# Side-chain changes in a nanobody against a Deinococcus SPW repeat protein

A site built from helices and short loops presents a mixed chemical problem: a binder must cover nonpolar side chains while accommodating the charged groups and exposed backbone between them. The target here, an SPW repeat-containing protein from Deinococcus, offers such a surface, and the binder is a 119-residue nanobody. All structures and binding effects described here are computed predictions rather than measurements.

Target sequence, possibly one domain of the protein: MSGPIKPMAHGVLDYGSVALMLAAPALLKLPPAAKTISWAFAGTYLAVSALTDMPLGLSKKIPFPMHGRIELLSAPALLALPYLTGATADPKARNYFLMLFGTVLAAYNLTDWQDKTETTLS

Starting nanobody: QVQLVESGGGLVQAGGSLRLSCTASGRTSSIGKVAWFRQAPGKEREFLATVTWSGDSTYYMDSVKGRFTISRDKGKNTVYLQMDSLKPEDTAVYYCTATPPFSLGWNYWGQGTQVTVSS

Here is the predicted structure of the unmutated complex.
Amino acid sequence: MSGPIKPMAHGVLDYGSVALMLAAPALLKLPPAAKTISWAFAGTYLAVSALTDMPLGLSKKIPFPMHGRIELLSAPALLALPYLTGATADPKARNYFLMLFGTVLAAYNLTDWQDKTETTLS
Amino acid sequence: QVQLVESGGGLVQAGGSLRLSCTASGRTSSIGKVAWFRQAPGKEREFLATVTWSGDSTYYMDSVKGRFTISRDKGKNTVYLQMDSLKPEDTAVYYCTATPPFSLGWNYWGQGTQVTVSS
């Protein structure tokens, strides 16, 4: 709950991750399902981050703690969808989604979701 | 303990076809999926296609979709890779591999079979 990552730093991590999720599937030559899933998550996390009440948010409609819940609840899909579509048969795609899943969990556990110094919604 | 043996490799002219076979033995009831990979000299091993042991579900990389077909013969412990419209860039050692259900890794590997496509 009171982790070292403050809302500004979390936003930097989110937009950096979105850039990765847009670029990496093509650069790694991942299977079609893996590319589609990664790009869908990139669009979703970009929209959520842009709508979140944090320093890097553009339209502050989502409370910062709710942003965390959205990311945590979506994390299992980062493994389940590539597995169910067969994309994890490719070791590069498997390792890529395992890394994304681990990153989302680590960021969630290290972020101070209750920080009020960088947010405006109550 | 599952053993996999590939066969059917050889030399073929561009535009030609080959059918690779992968025969499993041992504890074949523990197989969930079978896949084909290939490795060209100096390149990393590349995933091509996979089929469930039930034969109901297949998945292909874009590089081979439409040209390669993976299938399972339910009457035998054999998985096939039908390769059509072969190109010189398909030249590689082709490997069969299998994994248990719900595994993210590939546990059992064959020795490989050479496929050479000439111009």

Numbering is sequential along each chain and follows no antibody scheme. In the starting framework, Phe37 rests on target Pro91, Phe47 on target Ala89 and Asp90, Met61 on target Pro31, and Asp62 on target Pro32. Among the nanobody's binding loops, CDR2 contributes Thr50 and Tyr59, and CDR3 contributes Phe102, Leu104 and Trp106. Each candidate is made from, and compared with, the parent sequence, meaning the best design up to that point. All changes are in the binder.

## Trp106Tyr

Relative to the parent sequence, Trp106Tyr makes the predicted interaction with the target weaker. In CDR3, Trp106 lies against target Ala89 and hydrogen-bonds to its backbone, whereas the tyrosine candidate cannot be placed reliably. A smaller ring with a differently positioned donor may be unable to do both jobs. Trp106 stays.

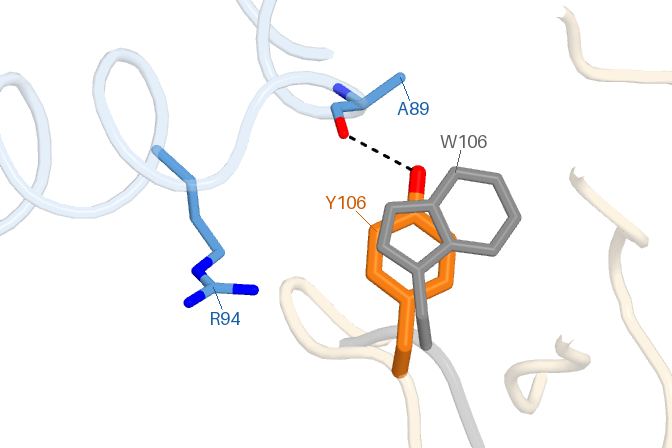
Trp106Tyr is shown with the old side chain in gray, the new one in orange, and target Ala89 and Arg94 in blue. In every panel, a dashed line is a polar contact in that particular model; the text goes by what most predictions agree on, which may be fewer bonds.

## Gly105Tyr

It seems that Gly105Tyr, when placed in the parent sequence, is favorable to predicted binding. This CDR3 glycine only grazes target Arg94, while tyrosine packs against it, and neighboring binder Leu104 gains contact with target Leu98. An aromatic ring offers a broad face to an arginine side chain, which plausibly contributes to the gain. Tyr105 is carried forward.

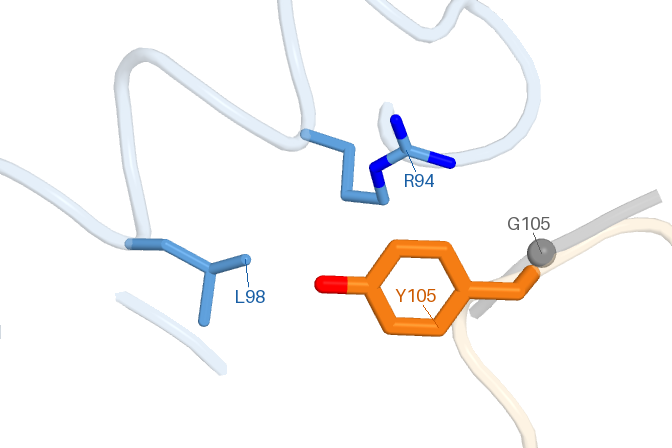
Gly105Tyr is shown beside target Arg94 and Leu98.

## Tyr105Leu

With Tyr105Leu in place, modelled binding falls sharply. The ring that lies against target Arg94 gives way to a branched aliphatic group, and no dependable arrangement of the complex emerges. Hydrophobic bulk alone appears insufficient beside this arginine, and the parent sequence keeps its tyrosine.

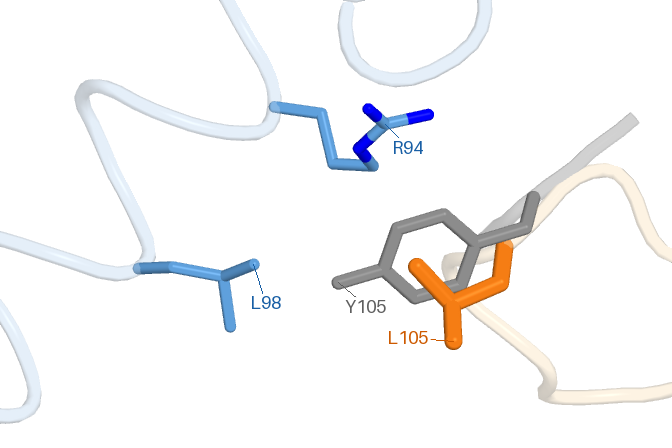
Tyr105Leu is drawn with target Arg94 and Leu98.

## Lys33Gln

Incorporating Lys33Gln is expected to reduce affinity greatly. In the parent sequence, Lys33 of CDR1 lies along target Tyr83 and hydrogen-bonds to its backbone; with glutamine, the binding geometry is uncertain. Glutamine can also donate hydrogen bonds, so its shorter reach or lack of charge is a likely cause. Lys33 is retained.

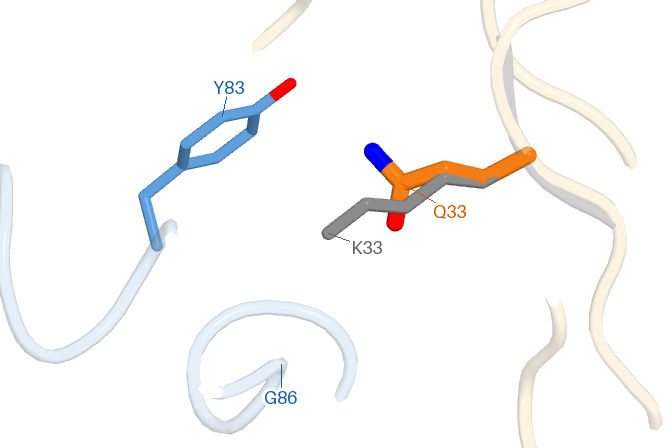
Lys33Gln is overlaid on the parent's pose, near target Tyr83 and Gly86.

## Leu104Val

Relative to the parent sequence, Leu104Val makes the computed interaction much weaker. Leu104 in CDR3 nestles among target Thr88, Arg94 and Leu98, and its backbone hydrogen-bonds to that arginine. The valine candidate has no well-defined placement. Valine is still nonpolar, but it is shorter and branches closer to the backbone, so it probably fails to fill the same space. The change is dropped.

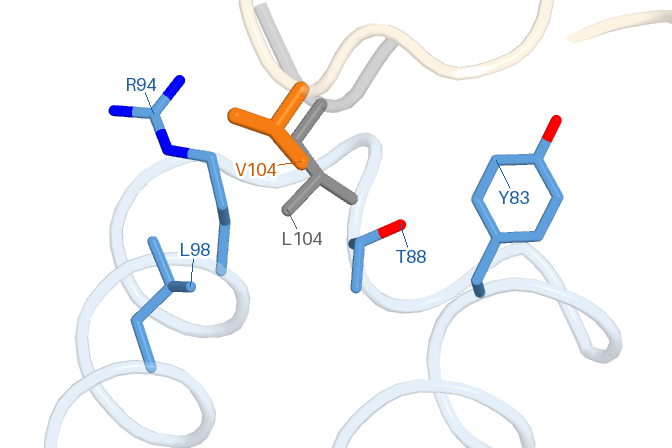
Leu104Val is overlaid on the parent's pose, with target Tyr83, Thr88, Arg94 and Leu98.

## Tyr105Asp

It seems that Tyr105Asp is unfavorable to predicted binding. Aspartate forms a salt bridge with target Arg94 in place of the tyrosine's packing. Pairing charges requires both to shed some water, and the return here may be too small to replace the ring's contact. Tyr105 remains.

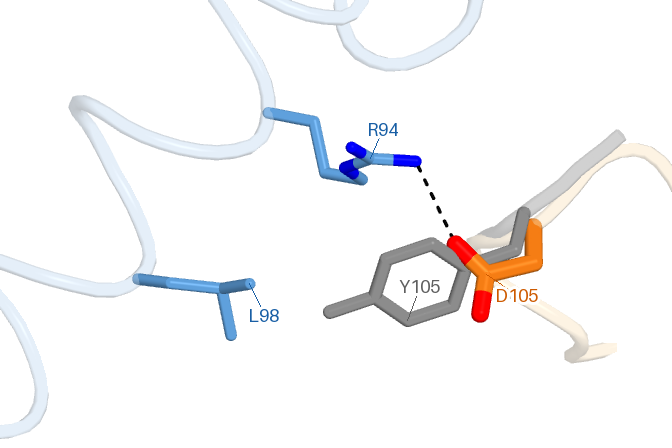
Tyr105Asp appears next to target Arg94 and Leu98.

## Tyr59Asp

With Tyr59Asp in place, predicted binding falls steeply. Tyr59 in CDR2 spans target Pro31, Ala33, Gly86 and Ala87 and hydrogen-bonds to the backbone of target Ala33. The aspartate candidate yields no trustworthy complex. These target residues are all uncharged, so a carboxylate would probably lose hydration without finding a countercharge. The change is not kept.

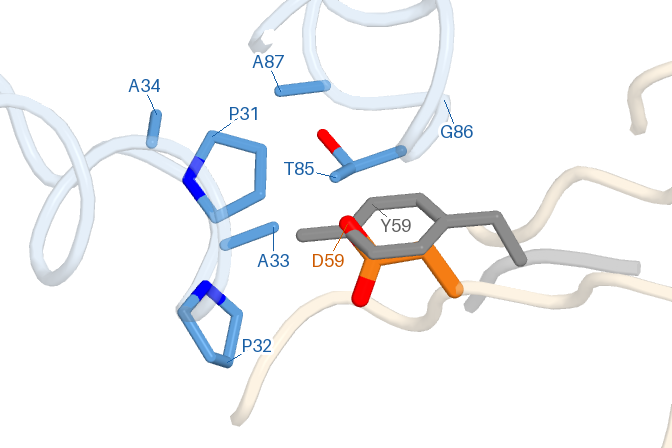
Tyr59Asp is shown among target residues including Pro31, Ala33, Gly86 and Ala87.

## Tyr105Pro

Incorporating Tyr105Pro is predicted to reduce affinity severely. The aromatic contact with target Arg94 is removed, and the nanobody's position becomes uncertain. Proline also restricts the backbone and lacks an amide hydrogen, which could distort CDR3 between binder Leu104 and Trp106. The parent sequence stands.

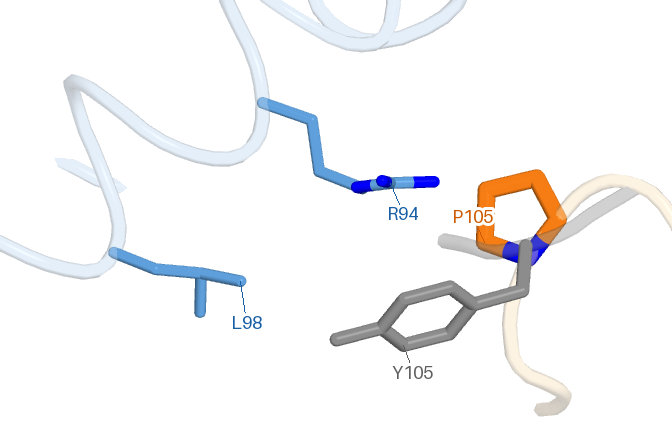
Tyr105Pro is superimposed on the parent's pose, beside target Arg94 and Leu98.

## Tyr59Arg

Relative to the parent sequence, Tyr59Arg makes the modelled interaction far weaker. Tyrosine's contacts around target Pro31, Ala33, Gly86 and Ala87 have no reliably predicted replacement. Together with the aspartate result, this suggests that the patch accepts neither charge well, although arginine's length may also matter. The candidate is set aside.

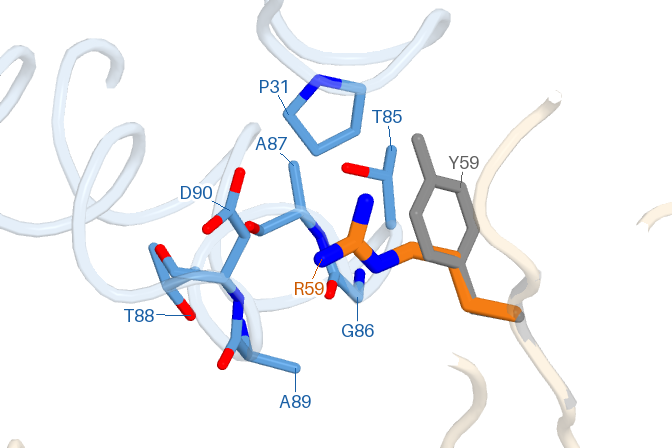
Tyr59Arg is overlaid on the parent's pose, with target Pro31 and the target stretch from Thr85 to Asp90.

## Tyr59Thr

It seems that Tyr59Thr, when placed in the parent sequence, is favorable to computed binding. Threonine gives up the contacts with target Pro31, Ala33 and Ala87, stays against target Gly86, and hydrogen-bonds to the backbone of target Thr85. Elsewhere, binder Asp62 gains a salt bridge with target Lys35.

A compact, neutral side chain may let this face of the nanobody settle more favorably, though the local hydrogen bond and the new salt bridge cannot be credited separately. Thr59 joins Tyr105 in the parent sequence.

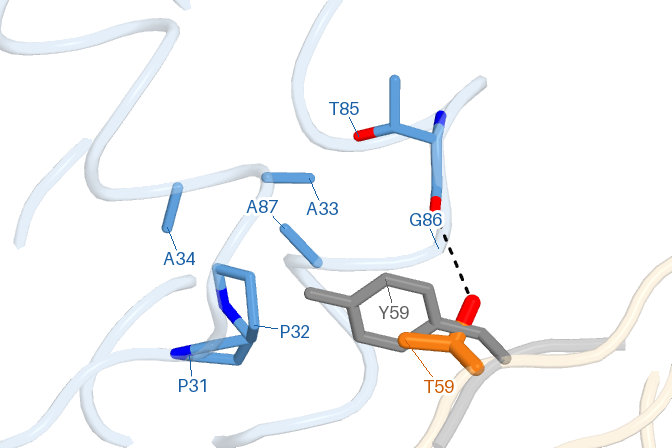
Tyr59Thr is shown among target residues including Pro31, Ala33, Thr85 and Gly86.

## Thr50Asp

With Thr50Asp in place, expected binding falls a long way. Thr50 in CDR2 touches target Ala89, as do binder Phe47 and Trp106, but the aspartate candidate finds no credible fit. Burying a charge in this largely nonpolar cluster is a plausible cost. Thr50 stays.

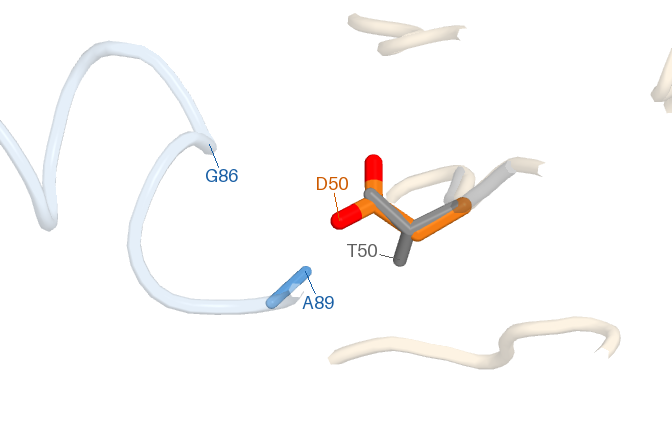
Thr50Asp is laid onto the parent's pose, near target Gly86 and Ala89.

## Phe102Leu

Incorporating Phe102Leu is not expected to alter affinity appreciably. At this CDR3 position, both residues lean on target Tyr83 and hydrogen-bond to it through their own backbone, so aromaticity appears dispensable. The backbone bond from binder Leu104 to target Arg94, absent from the current parent's model, reappears without a net benefit. Phe102 is kept.

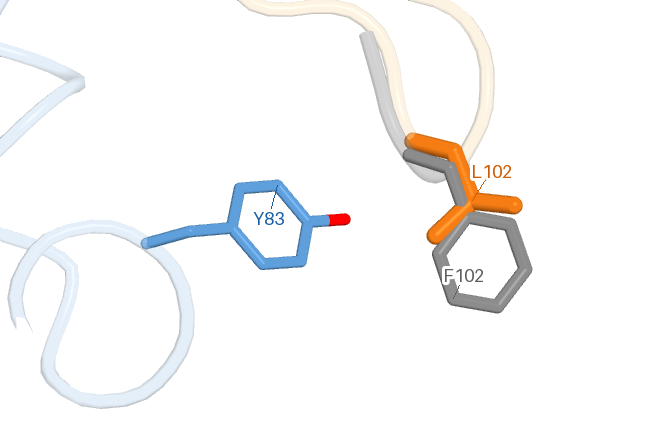
Phe102Leu is drawn beside target Tyr83.

## Tyr105Pro with Thr59 present

Relative to the parent sequence, which now carries Thr59, Tyr105Pro again makes the predicted interaction far weaker. Tyrosine's packing against target Arg94 is lost and the complex is once more poorly defined. The change in CDR2 evidently does not compensate for proline in CDR3, and Tyr105 is retained.

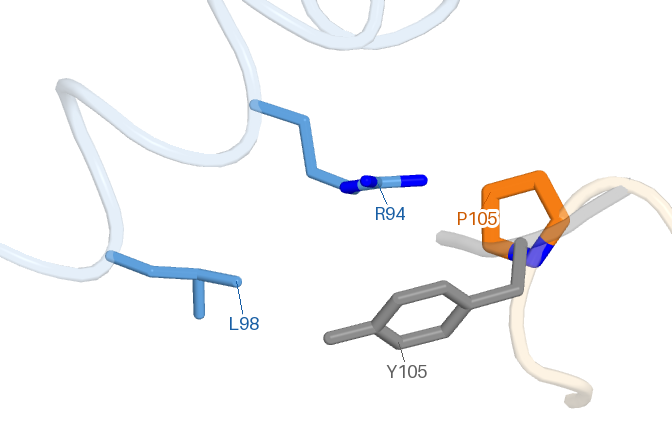
Tyr105Pro is overlaid on the pose of the Thr59 parent, with target Arg94 and Leu98.

## Thr59Asn

It seems that Thr59Asn is unfavorable to modelled binding. Like threonine, asparagine hydrogen-bonds to the backbone of target Thr85 and touches target Gly86, and binder Leu104 even regains its backbone bond to target Arg94. These contacts do not explain the loss. Thr59 remains.

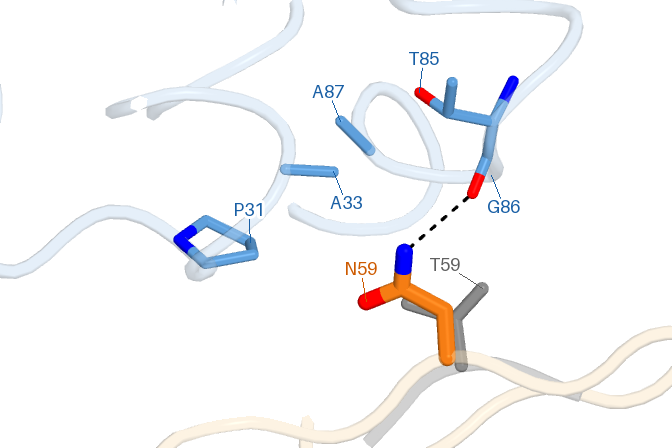
Thr59Asn is shown with target Pro31, Ala33, Thr85, Gly86 and Ala87.

## Ser103Tyr

With Ser103Tyr in place, computed binding stays about level. Serine at this CDR3 position only brushes target Tyr83, and the much larger tyrosine does no more. The side chain probably points away from the target, where added bulk has little to engage. Ser103 is kept.

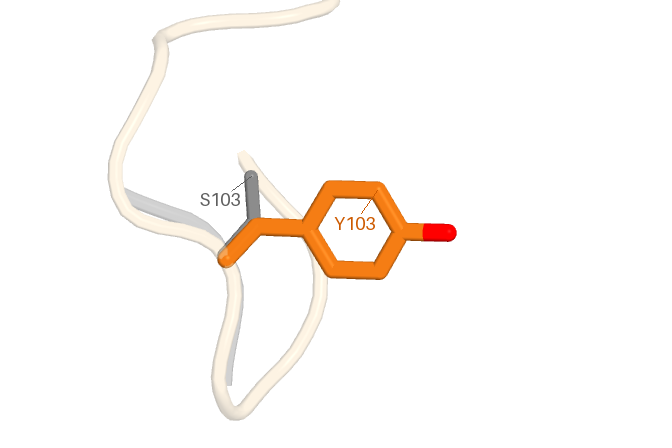
Ser103Tyr is shown with no target residue close enough to be drawn.

## Tyr105Lys

Incorporating Tyr105Lys is predicted to reduce affinity. Where tyrosine packs against target Arg94, lysine makes only glancing contact, and the return of binder Leu104's backbone bond to that arginine does not make up the difference. Loss of the ring and repulsion between like charges may both contribute. The change is dropped.

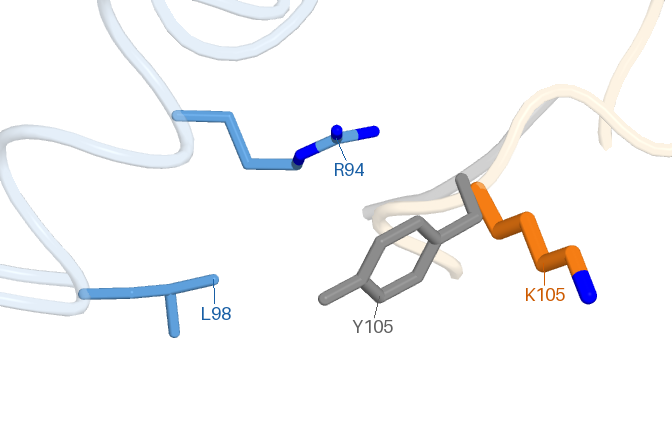
Tyr105Lys appears alongside target Arg94 and Leu98.

## Lys33Arg

Relative to the parent sequence, Lys33Arg makes the predicted interaction with the target stronger. Both side chains lie against target Tyr83 and hydrogen-bond to its backbone, so the contacts alone do not account for the gain. Arginine preserves the length and positive charge that glutamine lacks, and its flat guanidinium group may fit the site better than lysine's amine. Arg33 is carried forward.

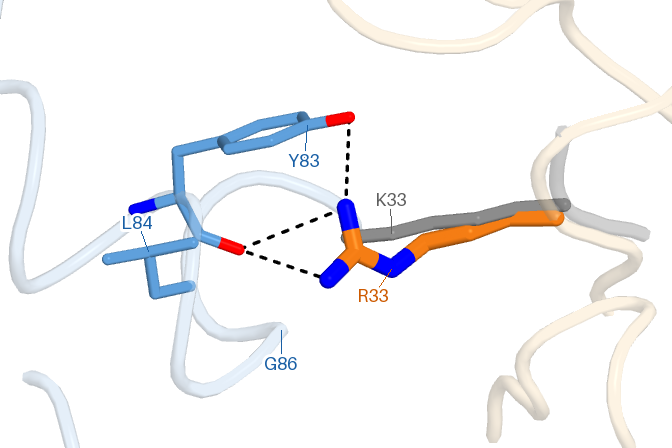
Lys33Arg is shown with target Tyr83, Leu84 and Gly86.

## Lys33Arg/Tyr59Thr/Gly105Tyr

The best design overall carries Lys33Arg/Tyr59Thr/Gly105Tyr, one change in each CDR. Its predicted binding is far better than that of the starting nanobody, and its interface is modelled with confidence.

Final nanobody: QVQLVESGGGLVQAGGSLRLSCTASGRTSSIGRVAWFRQAPGKEREFLATVTWSGDSTTYMDSVKGRFTISRDKGKNTVYLQMDSLKPEDTAVYYCTATPPFSLYWNYWGQGTQVTVSS

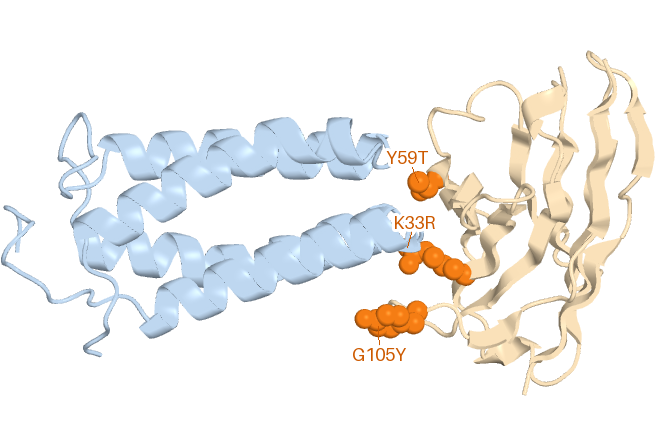
The whole final complex is shown with the target in pale blue, the binder in pale orange, and the side chains that differ from the start as orange spheres.

## What this target wants from a binder

In CDR3, the predictions favor side chains of particular shapes: leucine at 104 reaching target Thr88, Arg94 and Leu98, tyrosine at 105 against target Arg94, and tryptophan at 106 on target Ala89. Tyrosine outperforms every alternative tried at 105, including an aspartate that forms a salt bridge. Binder positions 102 and 103 look more permissive, accepting leucine and tyrosine, respectively, with little predicted effect.

In CDR1 and CDR2, the favored residues combine packing with hydrogen bonds to the target's backbone. Binder position 33 prefers a long, positive side chain at target Tyr83, with arginine ahead of lysine. Position 59 prefers small, neutral threonine at target Thr85 and Gly86, ahead of both tyrosine and asparagine, while Thr50 covers target Ala89. Framework residues Phe37, Phe47, Met61 and Asp62 complete the interface, the last pairing with target Lys35, although no candidate tests their importance.

The predictions argue most strongly against aspartate or arginine at binder position 59, aspartate at 50, glutamine at 33, valine at 104, and leucine or proline at 105. Taken together, they favor keeping charge off the target's alanine- and glycine-containing patch while preserving the reach and ring surfaces of the side chains that meet its helices.